# Substitutions in a nanobody modelled against a Massilia FabA-like domain protein

Target, a FabA-like domain protein from Massilia: MRDIDAPSLPPLRRAEIERLLPIAPEWILVERVVECRPPDYIRTCRRIEAGDAFVAAHVPGGAQSLRESVLIEFAQQSAYLLALLSRTEHDGASQPRPPERCSAQFLAPACVGELLVAEVTLDDTADGVVLHDATLSCDERIVCRVRMFAAPDPSAKRRVKSPASRVTAWEGRARRRDIPGAD

Starting nanobody (VHH): QVQLVESGGGLVQAGDSLRLSCAASGRTSGLWMMAWFRQAPGKEREFVAAILLSVDLTYYADSVRGRFTISKDNAKNTVNLRMNSLKSEDTAIYYCAALRLGRGADVPEPESYNYWGQGTQVTVSS

The two are predicted to dock like this:
Amino acid sequence: MRDIDAPSLPPLRRAEIERLLPIAPEWILVERVVECRPPDYIRTCRRIEAGDAFVAAHVPGGAQSLRESVLIEFAQQSAYLLALLSRTEHDGASQPRPPERCSAQFLAPACVGELLVAEVTLDDTADGVVLHDATLSCDERIVCRVRMFAAPDPSAKRRVKSPASRVTAWEGRARRRDIPGAD
Amino acid sequence: QVQLVESGGGLVQAGDSLRLSCAASGRTSGLWMMAWFRQAPGKEREFVAAILLSVDLTYYADSVRGRFTISKDNAKNTVNLRMNSLKSEDTAIYYCAALRLGRGADVPEPESYNYWGQGTQVTVSS
């Protein structure tokens, strides 16, 4: 079956991503944007290389893998790209707001030689709380799920009254690998 | 309630260059993308180029890639199309279009665009 769903922006390669992200190139984790349907969805990827500064050898006799904090950063950079590509003319050159908080579940290692893919969706059902939900996979194996919460602007935040945002319960399950807060 | 006004069309010879401009006015907040389409006599309107207004990401039809350049004026909601190495096949009415951020947008599809200008004629003689 052909993909007849909403059209995507054409893919972005590393050179374009370097122009978009306000991050020094050596810290950029996203190598390609494979698919983007602003404001709702982005899919990004990178190949995990043996010489990457982000890889650690943690398992005796096992393959090297990306550190867990790097998986979270990959998800964050992917969500930032979605937000940036979703801005309109009135936003001007201002930057999207970074997430106030992230929660993550780590399900499997992301190993050297694999293609790491992030699929990020926008979920704004929490009444003004901006939520990006990322699923990270290597070859179809889910390695990490990350939820990224950005404060709404002050006026939108004041309109959120519902406890239907179950962030607290979801956080309890993911707490052990929250971003450590760059101590 | 967005008005688009094209300018810069004209008669040129093959190999020449030409610059088109499109100025957007009215309720322009929420515009996400602007684009150029063209329509030759007896043909359907076809995509030429597009640009995201918040960042400098551009898209081109294969027939114009490398020859045409779309850009925006940082001071205004104005988008330009520089057309180099013009060919007789580029003869058409060129339309400016604008698209609000929303679901289901297809960049090269005219049906995705919310607003249209009246067009400016470009004629390339051999």

The site combines the target's N-terminal loop, helical leucines including Leu20 and Leu85, a Pro38–Pro39 pair, and the loop from Arg87 to His90. The binder's CDR1 and CDR2 reach that last loop, with Trp32 and several CDR2 residues covering the hydrophobic surface beside it. In CDR3, Leu101 lies against the proline pair.

All structures and binding effects described here come from modelling, and none is an experimental result. Numbering runs sequentially along each chain and follows no antibody scheme. Substitutions always refer to the binder.

## CDR1 and CDR2 beside the target's Arg87–His90 loop

S54R is a predicted gain for binding. The binder's Ser54 lies against target Arg87 and hydrogen-bonds to its backbone. Arginine extends along target Arg87, Thr88 and Glu89 and bonds to the backbones of Thr88 and Ala93, while binder Gly30 gains a backbone bond with Glu89. This reach appears to outweigh the like charge of Arg87 and a lost contact between binder Ser29 and target His90. The candidate becomes the running best.

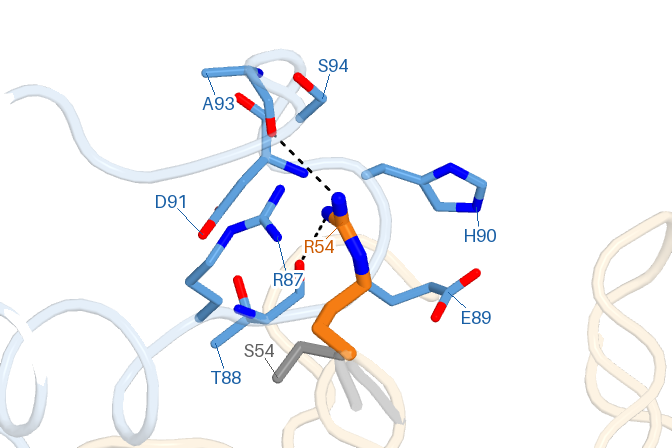
S54R near target Arg87, Thr88, Glu89 and Ala93, with the old side chain overlaid in gray, the new one in orange and target residues in blue. Dashes in these pictures mark polar contacts in a single prediction; the text counts only contacts that most of the models share.

Predicted affinity following L52E + L101I falls sharply relative to the running best, and both are discarded. The binder's Leu52 grazes target Leu9 and Leu85, while Leu101 sits against target Pro38, Pro39, Ser86 and Thr88. The candidate has no reliable binding geometry. A charge beside leucines or a β-branched side chain at 101 could each be responsible.

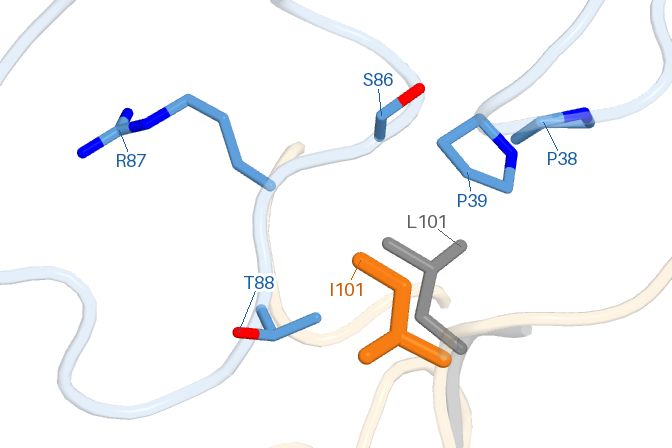
L101I overlaid on the earlier pose, near target Pro38, Pro39, Ser86 and Thr88.

For S29G, the computed verdict is neutral. Serine and glycine both only brush target Glu89 and His90, although the pose shifts. The hydroxyl seems to contribute little, and the running best is unchanged.

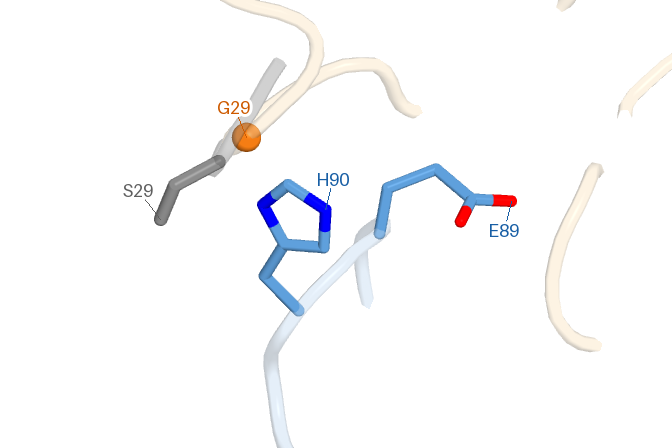
S29G beside target Glu89 and His90.

The binder is changed by L52I + P108Q, and what follows is a predicted impairment. Ile52 settles against target Leu9 but gives up leucine's light contact with Leu85. Binder position 108, in CDR3, has no stable contact as either residue. Altered packing or loop conformation could explain the loss, and neither substitution is kept.

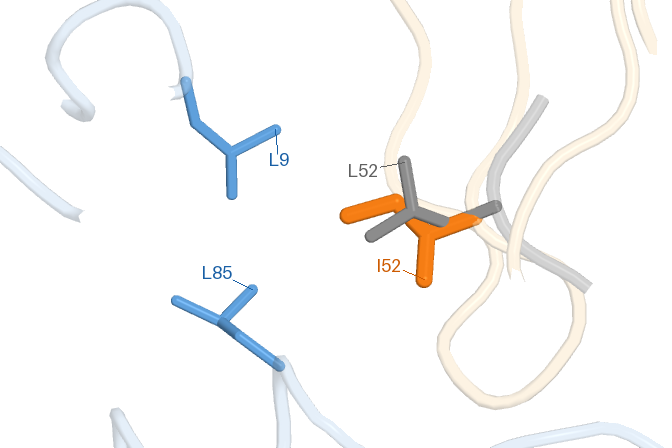
L52I near target Leu9 and Leu85.

## CDR3 and the CDR2 residue Leu57

Grafting L101F + G102Y onto the running best greatly loosens its modelled grip. The binder's Leu101 fits against the target's proline pair, and Gly102 has no stable contact. With aromatic rings at both positions, the complex cannot be placed with confidence. Crowding or the loss of glycine's flexibility may be involved, and the pair is dropped.

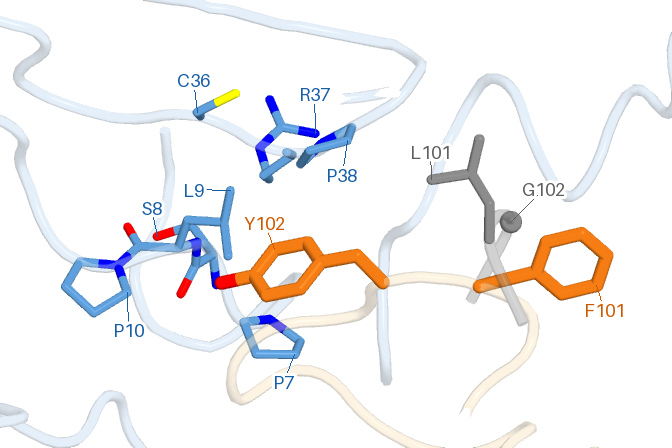
L101F + G102Y overlaid on the earlier pose, near target Pro7 to Pro10 and Pro38.

The L101Y variant loses much of its predicted affinity and is set aside. Leucine's contacts with target Pro38, Pro39, Ser86 and Thr88 give way to an uncertain pose. This substitution stands alone, so it shows directly that position 101 is sensitive, probably because a rigid phenol ring fits poorly where leucine nestles.

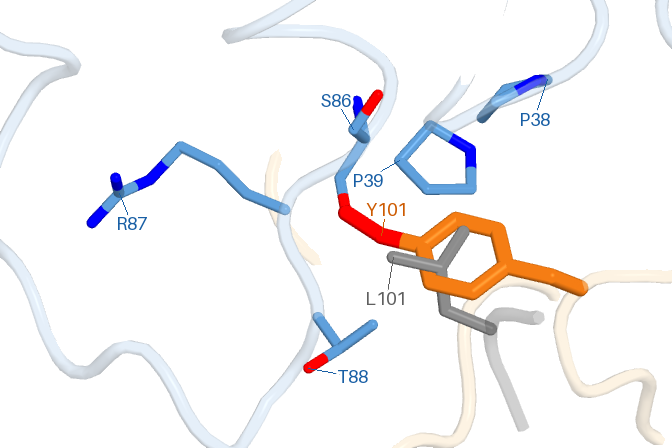
L101Y near target Pro38, Pro39, Ser86 and Thr88.

L57M is a large predicted loss for binding. The binder's Leu57 rests on target Leu12, whereas the methionine candidate finds no dependable pose. Both residues are hydrophobic, so leucine's branched shape may matter, though one contact hardly explains an effect this large. Leu57 stays.

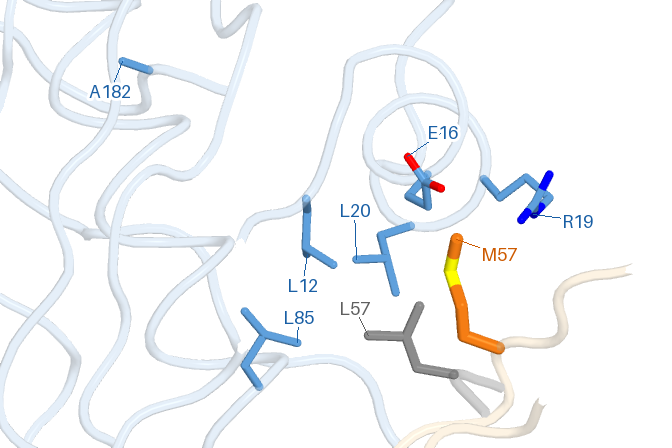
L57M near target Leu12, Glu16, Arg19 and Leu20.

With the running best as reference, computed affinity increases following D106R + P108L. The binder's Asp106 lies on target Pro7, while Arg106 only grazes Ala6, and position 108 still lacks a stable contact. However, binder Ala105 gains a backbone hydrogen bond to target Ser8, Val107 also meets Ser8, and Ser29 returns to His90, although Arg54 loses its bond to Ala93. CDR3 may now sit better along the target's N-terminal loop, but neither substitution can be credited alone. Both are carried forward.

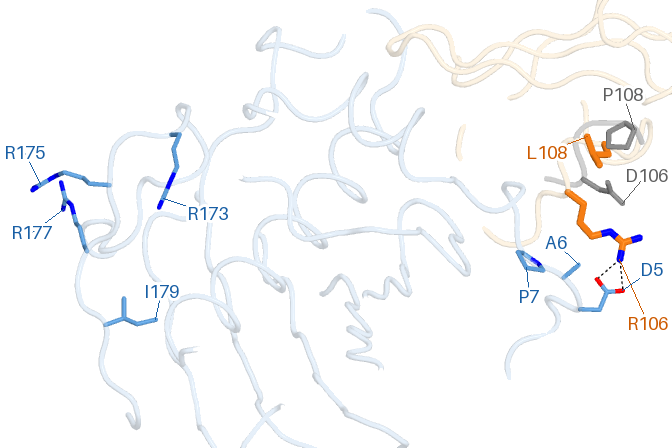
D106R + P108L, shown with target Asp5, Ala6 and Pro7.

The modelled verdict on L57V + L101A is a large loss. Binder position 57 trades target Leu12 and Glu16 for Leu20, and Ala101 retains only a faint contact with Thr88. Binder Tyr59 gains a bond to the backbone of target Pro10, but Ala105 loses its bond to Ser8. Shortening both leucines plausibly leaves their sites underfilled, and the candidate is not retained.

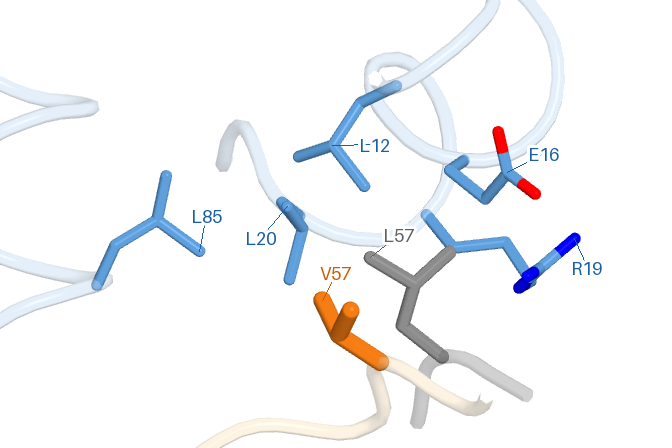
L57V near target Leu12, Glu16 and Leu20.

## Contacts around the target's Glu89 and Ser8

S29G is introduced into the current running best, with no net effect on predicted binding. Serine's packing on target His90 is replaced by backbone hydrogen bonds with Thr88, Glu89 and His90. Meanwhile, binder Gly30 loses its bond with Glu89, Trp32 leaves Thr88, and Arg54 moves away from the charge of Arg87. These changes seem to cancel, and Ser29 remains.

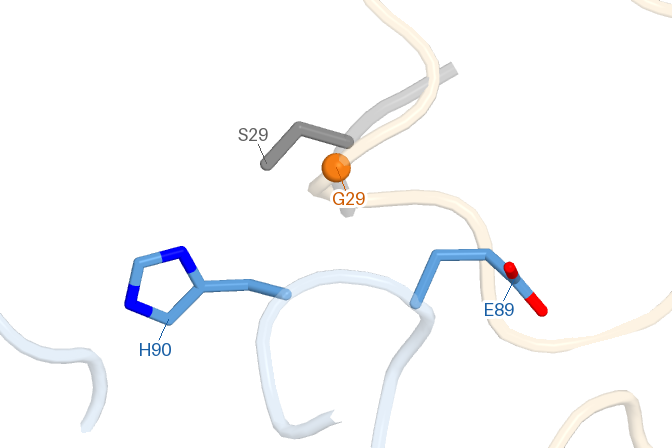
S29G next to target Glu89 and His90.

Adding G104Y leaves the binder's modelled grip unchanged. Neither glycine nor tyrosine makes a lasting contact from this CDR3 position, so the ring apparently finds room but no partner. It is not adopted.

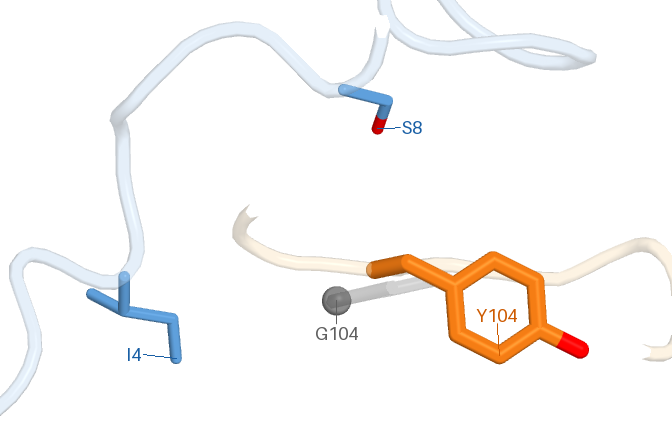
G104Y, shown with target Ile4 and Ser8.

The L53F variant suffers a steep drop in predicted affinity. The binder's Leu53 only skims target Glu89, and phenylalanine presses more fully against it. However, Glu89 loses both its backbone bond with binder Gly30 and its salt bridge with the framework residue Lys72. The ring probably disturbs a polar network worth more than the added packing, and Leu53 is kept.

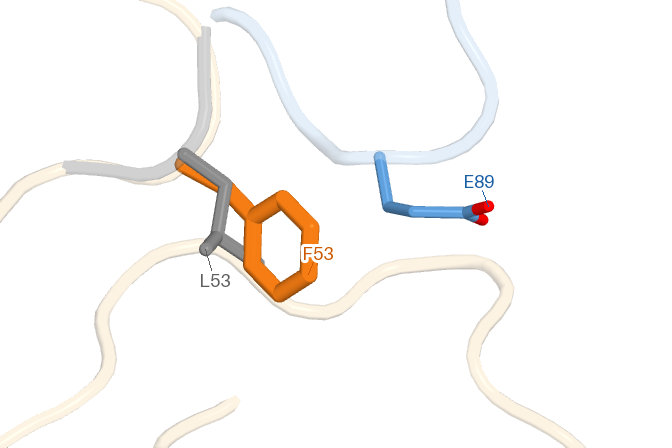
L53F beside target Glu89.

R54L is a predicted loss for binding. Leucine still lies along target Arg87, Thr88 and Glu89 and removes the like-charge pairing, but the hydrogen bond to the Thr88 backbone disappears. Together with the serine comparison, this suggests that the position benefits from length and hydrogen bonding combined. Arg54 stays.

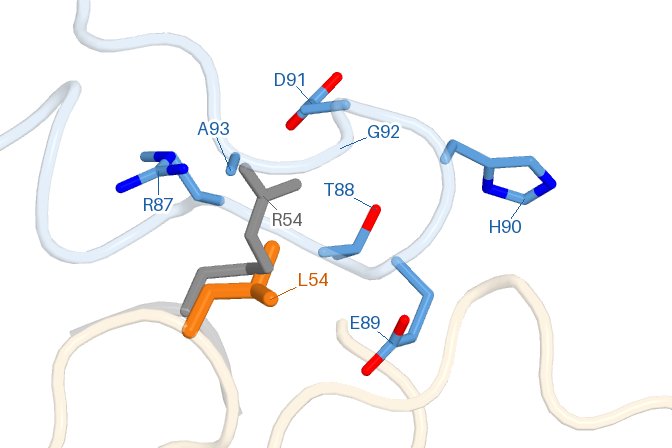
R54L near target Arg87, Thr88 and Glu89.

Computed affinity is maintained following R106H. Arginine's slight contact with target Ala6 becomes an equally slight one with Ser8, and binder Ala105 and Val107 lose their contacts with Ser8. Thus neither arginine at 106 nor those contacts appears essential. The running best is unchanged.

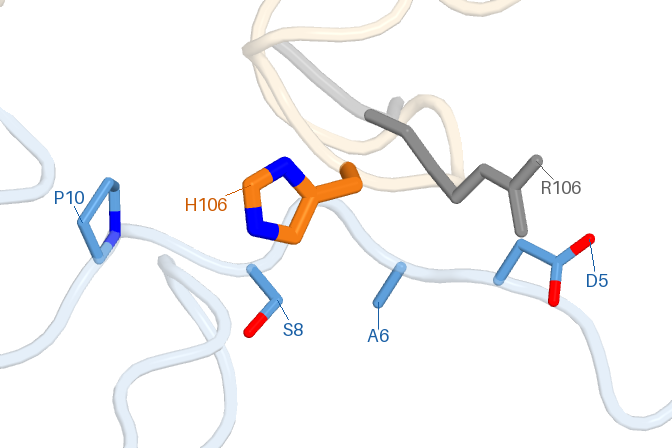
R106H near target Ala6 and Ser8.

## CDR1 and CDR2 over the target's leucines

For M33A, the predicted verdict is a gain. The binder's Met33 only brushes target Leu9, and alanine makes no stable contact. New packing appears instead between binder Leu31 and target Glu89, Trp32 and Ser8, and Val55 and Leu85, while binder Val107 leaves Ser8. Removing bulk may let these neighbors settle more closely. The candidate becomes the running best.

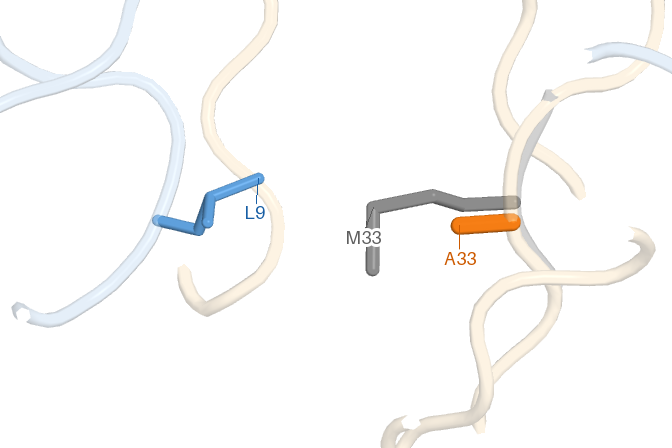
M33A near target Leu9.

The binder is changed by T28P + V55R, and predicted binding is severely impaired. The binder's Thr28 grazes target Glu89, while Val55 lies on Leu20 and Leu85. The candidate yields no trustworthy pose. A long, charged side chain on this hydrophobic patch is a likely cause, but proline could also distort CDR1. Both are discarded.

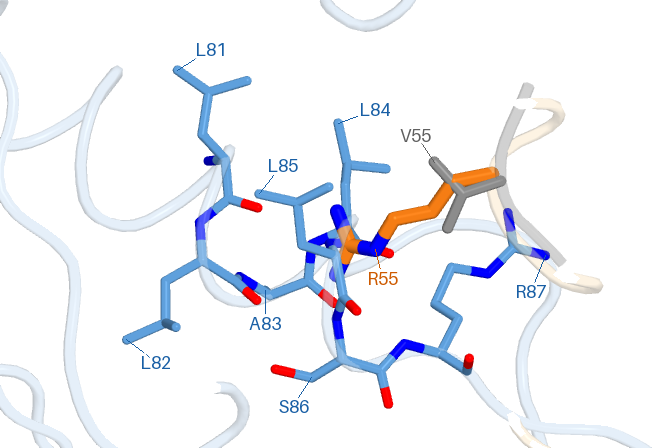
V55R overlaid on the earlier pose, near target Leu84, Leu85 and Arg87.

## The assembled interface

The best design carries M33A + S54R + D106R + P108L. It is predicted to bind far better than the starting nanobody, with a confidently modelled interface.

Its sequence: QVQLVESGGGLVQAGDSLRLSCAASGRTSGLWAMAWFRQAPGKEREFVAAILLRVDLTYYADSVRGRFTISKDNAKNTVNLRMNSLKSEDTAIYYCAALRLGRGARVLEPESYNYWGQGTQVTVSS

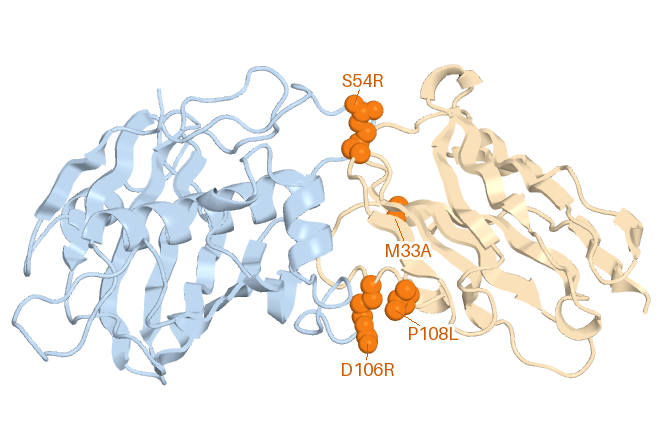
The final complex, with the target in pale blue, the binder in pale orange and side chains that differ from the start as orange spheres.

The predictions favor a binder that covers the target's hydrophobic surface with closely fitting side chains. Leucine is preferred at 101, against target Pro38, Pro39, Ser86 and Thr88, and at 57, against Leu12, Glu16 and Leu20. Binder Val55 covers target Leu20 and Leu85, and Trp32, never varied, spans Leu9 and Pro38 while bonding to the Leu85 backbone. A small residue at 33 appears to help this packing.

Around this core, the models favor polar partners. Binder Arg54 supplies length and hydrogen-bonding capacity along the target's Arg87–Glu89 stretch. Target Glu89 is held by the backbones of binder Gly30 and Leu31 and by Lys72, and target Arg19 pairs with binder Asp56. Along the target's N-terminal loop, Arg106 and Leu108 are favored as a pair, ultimately resting on Ala6 and Pro10. Binder positions 29, 104 and 106 tolerate the alternatives tried on this running design.

The predictions argue against tyrosine at 101, phenylalanine at 53, methionine at 57 and leucine at 54. Less certainly, because the evidence comes from paired substitutions, they also disfavor charges at 52 or 55 and shorter side chains at 57 or 101.